Client: What surface does this antibody Fv cover on its target, an HTH merR-type domain-containing protein from Rhodobacterales?

Consultant: A mostly helical patch, with a largely hydrophobic side under the VH CDR-H3 loop and a more polar side under VL. Structures and binding effects alike are computed rather than measured, and may be mistaken.

Client: The target sequence is: MSKHPPITAERFDQTFMATEKLWGLEAIAAACGVSVQTVRRWHRQGLAPITKPDGKRFFAFRSEIINWLKGN

The starting design is: VH: QVQLVESGGGVVQPGRSLRLSCAASGFTISSLNMHWVRQAPGKGLEWVALINPGGDEKYYADSVKGRFTISRDNSKNTVYLQVNTLRAEDTALYYCARSESGILGLVLKPPDYWGQGTLVTVSS VL: QSVLTQPPSVSAAPGQMVTISCSGSSSNIGLLDVSWYQHLPGTAPKLLIYDDDKRPSGIPDRFSGSKSGTSVTLGITGLQTGDEADYYCGTGDVRLNAPVFGGGTKLTVL

The predicted pose of the binder on its target:
Amino acid sequence: MSKHPPITAERFDQTFMATEKLWGLEAIAAACGVSVQTVRRWHRQGLAPITKPDGKRFFAFRSEIINWLKGN
Amino acid sequence: QVQLVESGGGVVQPGRSLRLSCAASGFTISSLNMHWVRQAPGKGLEWVALINPGGDEKYYADSVKGRFTISRDNSKNTVYLQVNTLRAEDTALYYCARSESGILGLVLKPPDYWGQGTLVTVSS
Amino acid sequence: QSVLTQPPSVSAAPGQMVTISCSGSSSNIGLLDVSWYQHLPGTAPKLLIYDDDKRPSGIPDRFSGSKSGTSVTLGITGLQTGDEADYYCGTGDVRLNAPVFGGGTKLTVL
């Protein structure tokens, strides 16, 4: 018999935030289904909601990329 | 060996229906977007329909909306296109194709593999 | 009308070089990865170039791709008679949420 812990509001929020944050070009590319070079181009062009908050790694919120792509 | 094999085409009168099938082998379709793309005689490629990996999101070209229904059975590794109320302009070679899906539910990559096609001729 | 614009035909002699252009917009080529396909009559379309400029295994390096802005170009050097085919560009389009294709370019090798 398999059991799963019930989904609580706190557990849902933690799961949502873990999939919402995308660190690094590989993660962003995989989430979007595009090439790493396209993600790099998006950032270079300055139009995408992609930042380097630590000065090193690329970062994006998944929902912000979705909204940006749908607004084009 | 990767294959997509379409079937179910034929010669039919206007207003009739056909069910096209696309059987995949050498890979599983369960994580892929699947497409139908058609080519009318002497014309270019026209995208027709898309279904996401889960089967809960389906998109259609305006020219077929309301008349065609895409579906998939991941357990049979097969995609279907129910083509209803056929018109002369639906005459075409119908290809099945696959593409990588992302998490976003958007179609951001074009197909990377195609089948040989199945011919639908709508003739009175 | 096709969403992406290609010349309807190009031609050159064996051994020469051709380029095939494909023009789109900021909702497709300007934003997303582009593929090129070779379509020989009676066969499945065959992937020649993916991710703008990458060759799948088995495609010789005389086929090349490049992108500038909202346009891409397929280059074919050392033309052979077996290269006679229709060539299509394809990509996604975020406005249409669908793949979009060029109208195709017929290459004739004279």

How do you refer to residues?

Consultant: Numbering runs sequentially along each chain. Binder residues carry VH or VL, and all others are the target's. Each trial is compared with the incumbent, the best design so far.

Client: What is the impact of VH S101R and P110A on binding strength?

Consultant: It is predicted to increase, so both swaps enter the incumbent. Neither CDR-H3 position had a steady contact, and now VH Arg101 just grazes Cys32 and Gly33. The pose shifts, and VH Ile103 trades its backbone hydrogen bond to Ala31 for packing against Cys32 and Ile66. That may help, but neither swap can be credited alone.

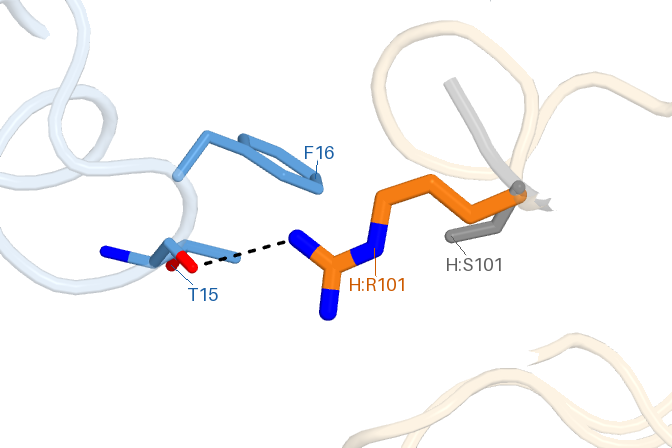
VH S101R near Thr15 and Phe16, with the old binder laid onto the new pose, the old side chain gray, the new one orange and target residues blue. Each close-up shows one of several predicted models, with close polar atoms joined by dashes; the discussion ignores those that don't recur across predictions.

Client: Is complex formation favoured or disfavoured by VH L104F with VL D51T?

Consultant: Strongly disfavoured, in the prediction. VH Phe104 reaches Ala31, Cys32, Arg62, Ile65 and Ile66, where the leucine had no steady contact. In CDR-L2, however, VL Thr51 only rests against Gln37, losing the aspartate's backbone hydrogen bond there and its contact with Ser35. Extra hydrophobic packing may not repay that polar loss.

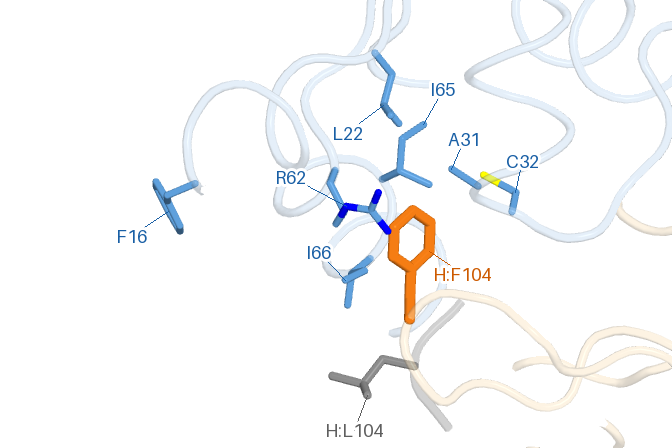
VH L104F among Ala31, Cys32, Arg62, Ile65 and Ile66.

Client: Briefly: VH R101M plus I103L, and binding?

Consultant: No real predicted effect, so the incumbent stays. VH Met101 loses the arginine's faint contacts. In a shifted pose, VH Leu103 gives up Cys32, Arg62 and Ile66 but forms a backbone hydrogen bond with Ala31, perhaps an even exchange.

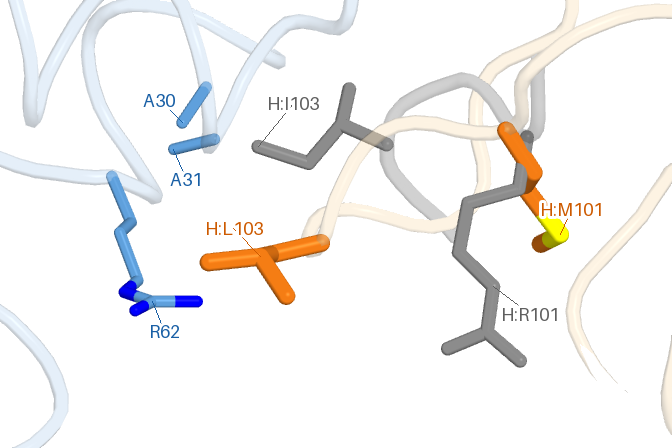
VH I103L and R101M, old binder on the new pose, with Ala30, Ala31 and Arg62.

Client: How do VH G102N and VL L32E affect binding strength?

Consultant: Predicted strength falls sharply, and no reliable pose emerges. VH Gly102 lay lightly against Ala31 and Cys32, and VL Leu32 against Val34, Thr38 and Trp42. A side chain may crowd the first spot, and a charge may suit the largely hydrophobic second poorly.

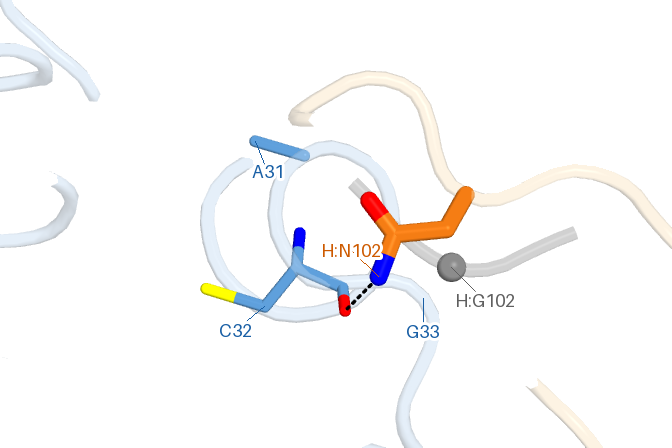
VH G102N beside Ala31, Cys32 and Gly33.

Client: Do VH G102H and L106I, with VL L32W and D53H, favour the complex?

Consultant: They are predicted to disfavour it heavily. VH His102 packs against Cys32 and Gly33, and VL Trp32 against Val34, Trp42 and Leu69. But VH Ile106 loses Leu69, VL His53 loses a faint touch on Gln37, and the shifted pose parts VL Leu31 from the Trp42 side chain. The added bulk may displace existing packing.

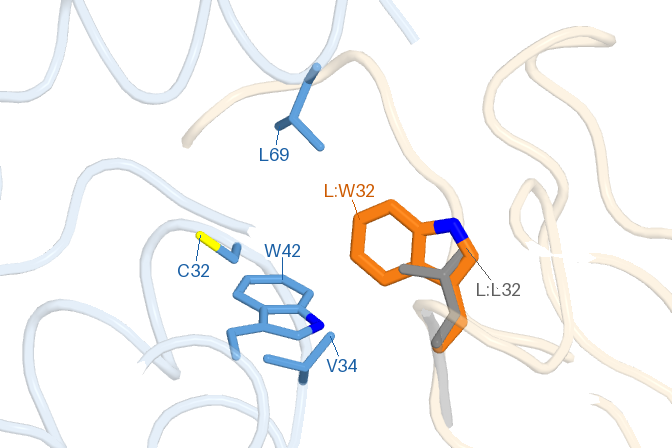
VL L32W with Cys32, Val34, Trp42 and Leu69.

Client: VH R101V and K109T, VL L31W and D33N: binding?

Consultant: Badly impaired, the prediction says, with no dependable pose. In the incumbent, VH Lys109 lies on Gly33 and Val34. In CDR-L1, VL Leu31 packs against Trp42 and Trp68, while VL Asp33 hydrogen-bonds to Ser35 and Thr38. Several contacts are at stake, so blame cannot be assigned.

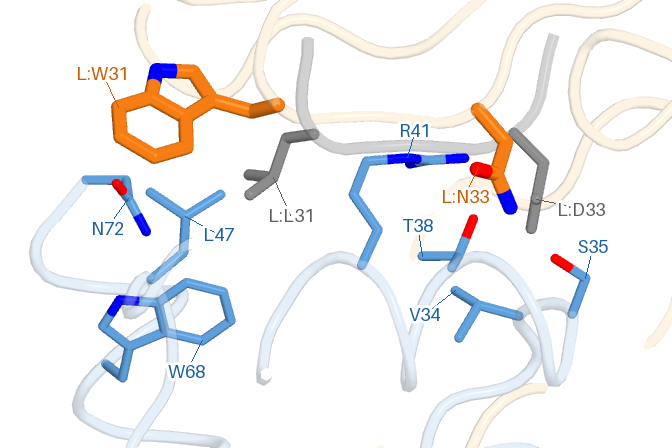
VL L31W and D33N laid onto the incumbent's pose, with Ser35, Thr38, Arg41 and Trp68.

Client: What happens to binding strength with VH I103P and VL L31S?

Consultant: It drops steeply in the model, and the pose moves. VH Pro103 retains Cys32 and Ile66 but loses Ala31 and Arg62. VL Ser31 keeps the backbone hydrogen bond to Trp42 but no longer packs against either tryptophan. A small polar side chain is probably a poor partner for those rings.

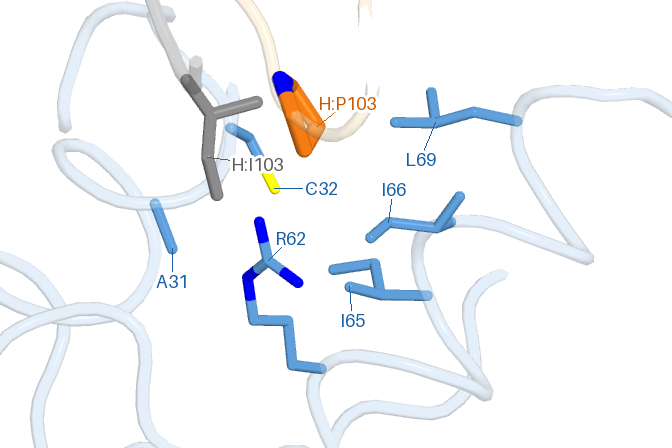
VH I103P with Ala31, Cys32, Arg62 and Ile66.

Client: Is the complex favoured by VH D56A, G102K and K109Y together with VL D52L?

Consultant: It is computed to be strongly disfavoured. VL Leu52 cannot make the aspartate's salt bridge with Arg41, a plausible cost. The pose shifts: VH Tyr109 keeps Gly33 but loses Val34, VH Lys102 merely brushes Ala30, and VH Ala56 loses a faint contact with Arg11.

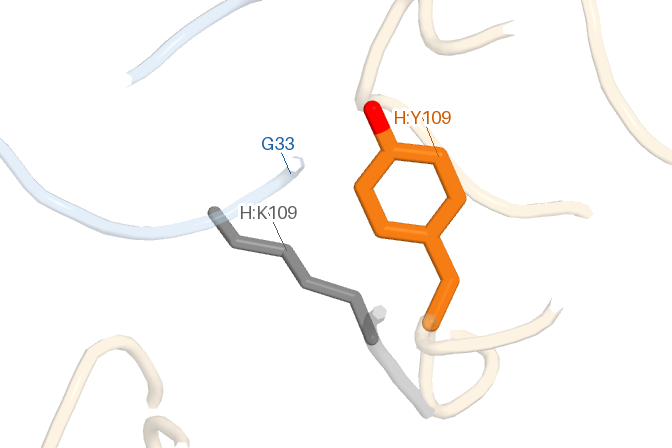
VH K109Y beside Gly33, old binder on the new pose.

Client: In short, VH D56E with VL L31V?

Consultant: Predicted binding is impaired. VH Glu56, in CDR-H2, loses only that marginal Arg11 contact. VL Val31 keeps the backbone hydrogen bond but loses the packing on Trp42 and Trp68. Valine is hydrophobic too, which suggests that reach matters here.

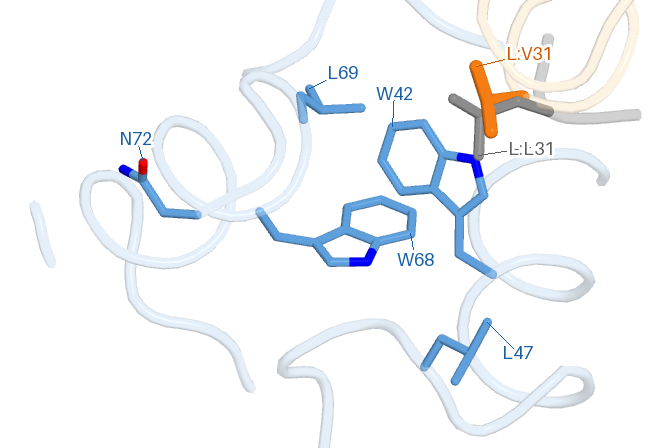
VL L31V with Trp42, Leu47 and Trp68.

Client: What is the impact of VH E57Y and VL D33S?

Consultant: Computed binding strength decreases greatly, leaving no trustworthy pose. VH Glu57 had no steady contact, so suspicion falls on VL Asp33. Its carboxylate can accept hydrogen bonds from Thr38 and from both backbone and side chain of Ser35, a network serine could hardly span.

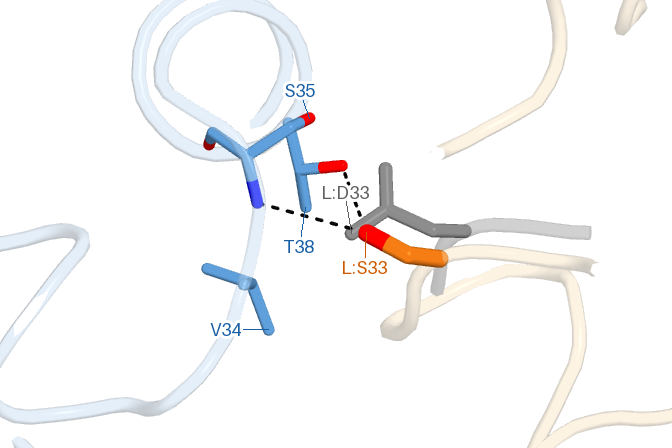
VL D33S with Val34, Ser35 and Thr38.

Client: Favoured or disfavoured: VH R101H and L104V with VL D33T and D51S?

Consultant: Markedly disfavoured in the model, which settles on no pose. The VH positions had little contact, whereas both VL aspartates met Ser35 and made hydrogen bonds. Short hydroxyl side chains may be unable to replace them.

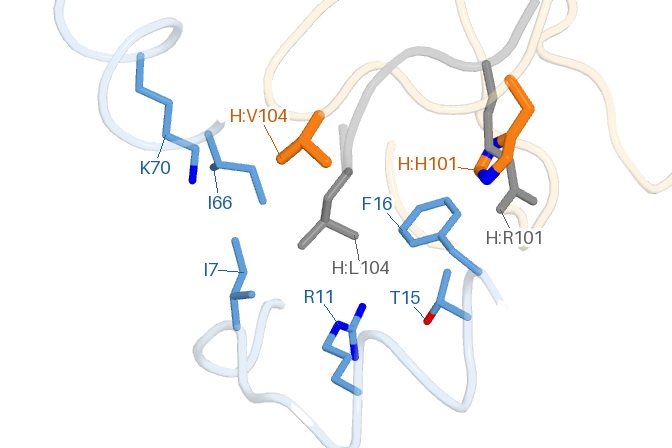
VH R101H and L104V laid onto the incumbent's pose, with Arg11, Phe16, Ile66 and Lys70.

Client: Briefly: VH I103V plus L108V, and binding?

Consultant: Predicted to be about unchanged, so neither is kept. VH Val108 loses Cys32, Val34 and Leu69, and VH Val103 moves from its old partners to a backbone hydrogen bond with Ala30. VH Leu104 now meets Ala31 and Arg62, so the loop appears to compensate by resettling.

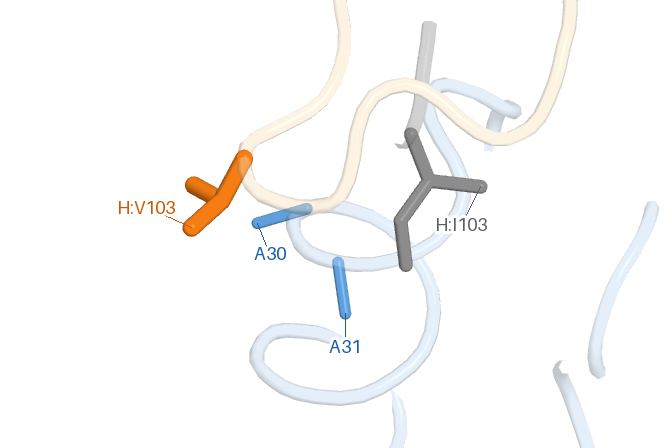
VH I103V with Ala30 and Ala31, old binder on the new pose.

Client: How does binding strength respond to VH R101Y and VL D33L?

Consultant: With a large predicted decrease and no credible pose. VH Arg101 only skimmed the target, but leucine at VL 33 has no side-chain atoms that can hydrogen-bond to Ser35 or Thr38. That seems the likelier cause.

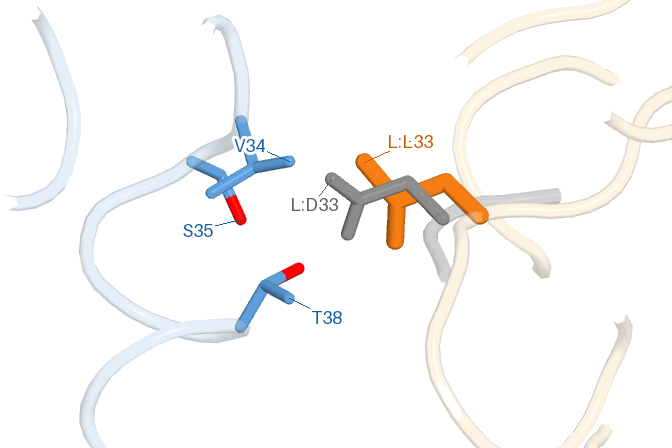
VL D33L with Val34, Ser35 and Thr38.

Client: Is complex formation favoured by VH R101S with VL L31A?

Consultant: It is disfavoured, by prediction. VL Ala31 keeps its backbone bond but loses the tryptophan packing, as serine and valine did. VH Ser101, the starting residue, touches the target only lightly, and VH Ile103 slips off Cys32 and Ile66. Either swap could contribute.

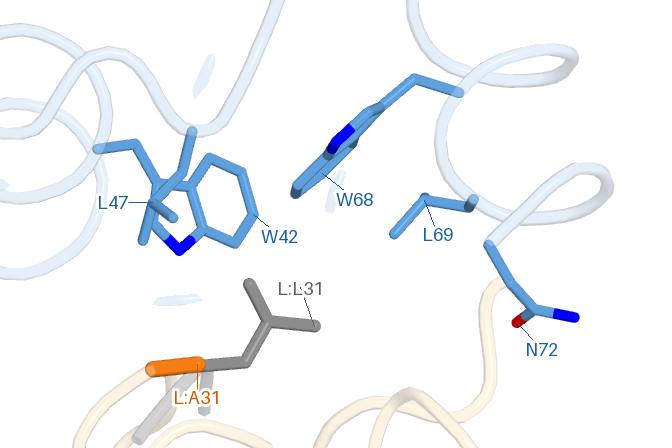
VL L31A with Trp42, Leu47 and Trp68.

Client: VH S31G, G54D and I103L with VL P99V: binding?

Consultant: Predicted to improve, and all four join the incumbent. Only position 103 touches the target. In a shifted pose, VH Leu103 leaves Cys32, Arg62 and Ile66 and makes backbone hydrogen bonds to Ala30 and Ala31. VH Leu104 also bonds to Ala31 and packs against Arg62 and Ile66. This backbone pairing may help, but I103L was neutral alongside R101M, so it cannot take sole credit.

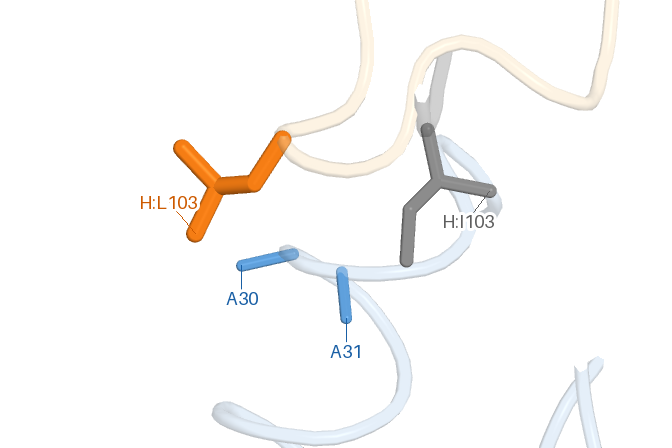
VH I103L with Ala30 and Ala31, old binder on the new pose.

Client: What do VH N33D and L104P do to binding strength?

Consultant: It is essentially unaffected in the prediction, and the incumbent stands. VH 33 makes no steady contact either way. VH Pro104 keeps Arg62 and Ile66 but, lacking a backbone NH, loses the bond to Ala31. VH Leu103 exchanges its own backbone bonds for packing on Cys32, Arg62 and Ile66, which may offset the loss.

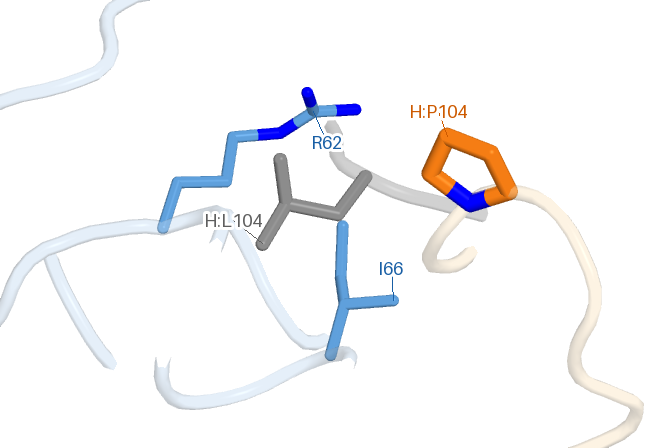
VH L104P with Arg62 and Ile66, old binder on the new pose.

Client: Which design is best overall?

Consultant: The one carrying VH S31G, G54D, S101R, I103L and P110A with VL P99V. It is predicted to bind better than the start, with a confidently modelled interface.

Its sequence is: VH: QVQLVESGGGVVQPGRSLRLSCAASGFTISGLNMHWVRQAPGKGLEWVALINPDGDEKYYADSVKGRFTISRDNSKNTVYLQVNTLRAEDTALYYCARSERGLLGLVLKAPDYWGQGTLVTVSS VL: QSVLTQPPSVSAAPGQMVTISCSGSSSNIGLLDVSWYQHLPGTAPKLLIYDDDKRPSGIPDRFSGSKSGTSVTLGITGLQTGDEADYYCGTGDVRLNAVVFGGGTKLTVL

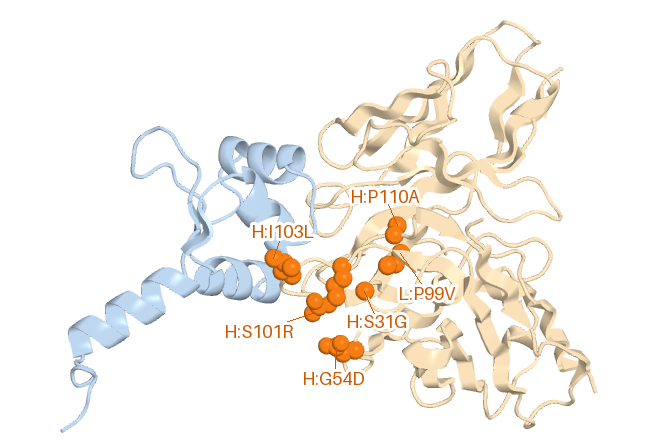
The whole final complex, target pale blue and binder pale orange, with side chains that differ from the start as orange spheres.

Client: So what does this target want from a binder?

Consultant: Swaps always came in groups, so these are inferences. On the polar side, the predictions favour aspartates: VL Asp33 for Ser35 and Thr38, VL Asp51 for Ser35 and Gln37, and VL Asp52 for Arg41. They also favour leucine at VL 31, against Trp42 and Trp68.

On the hydrophobic side, they favour aliphatic residues at VH 103, 104, 106 and 107, covering Ala30, Ala31, Arg62, Ile66 and Leu69. This loop tolerates several arrangements, with packing and backbone hydrogen bonds apparently able to substitute for each other.

They argue against replacing those aspartates or VL Leu31, adding a side chain at VH Gly102, and putting charge or bulk at VL Leu32.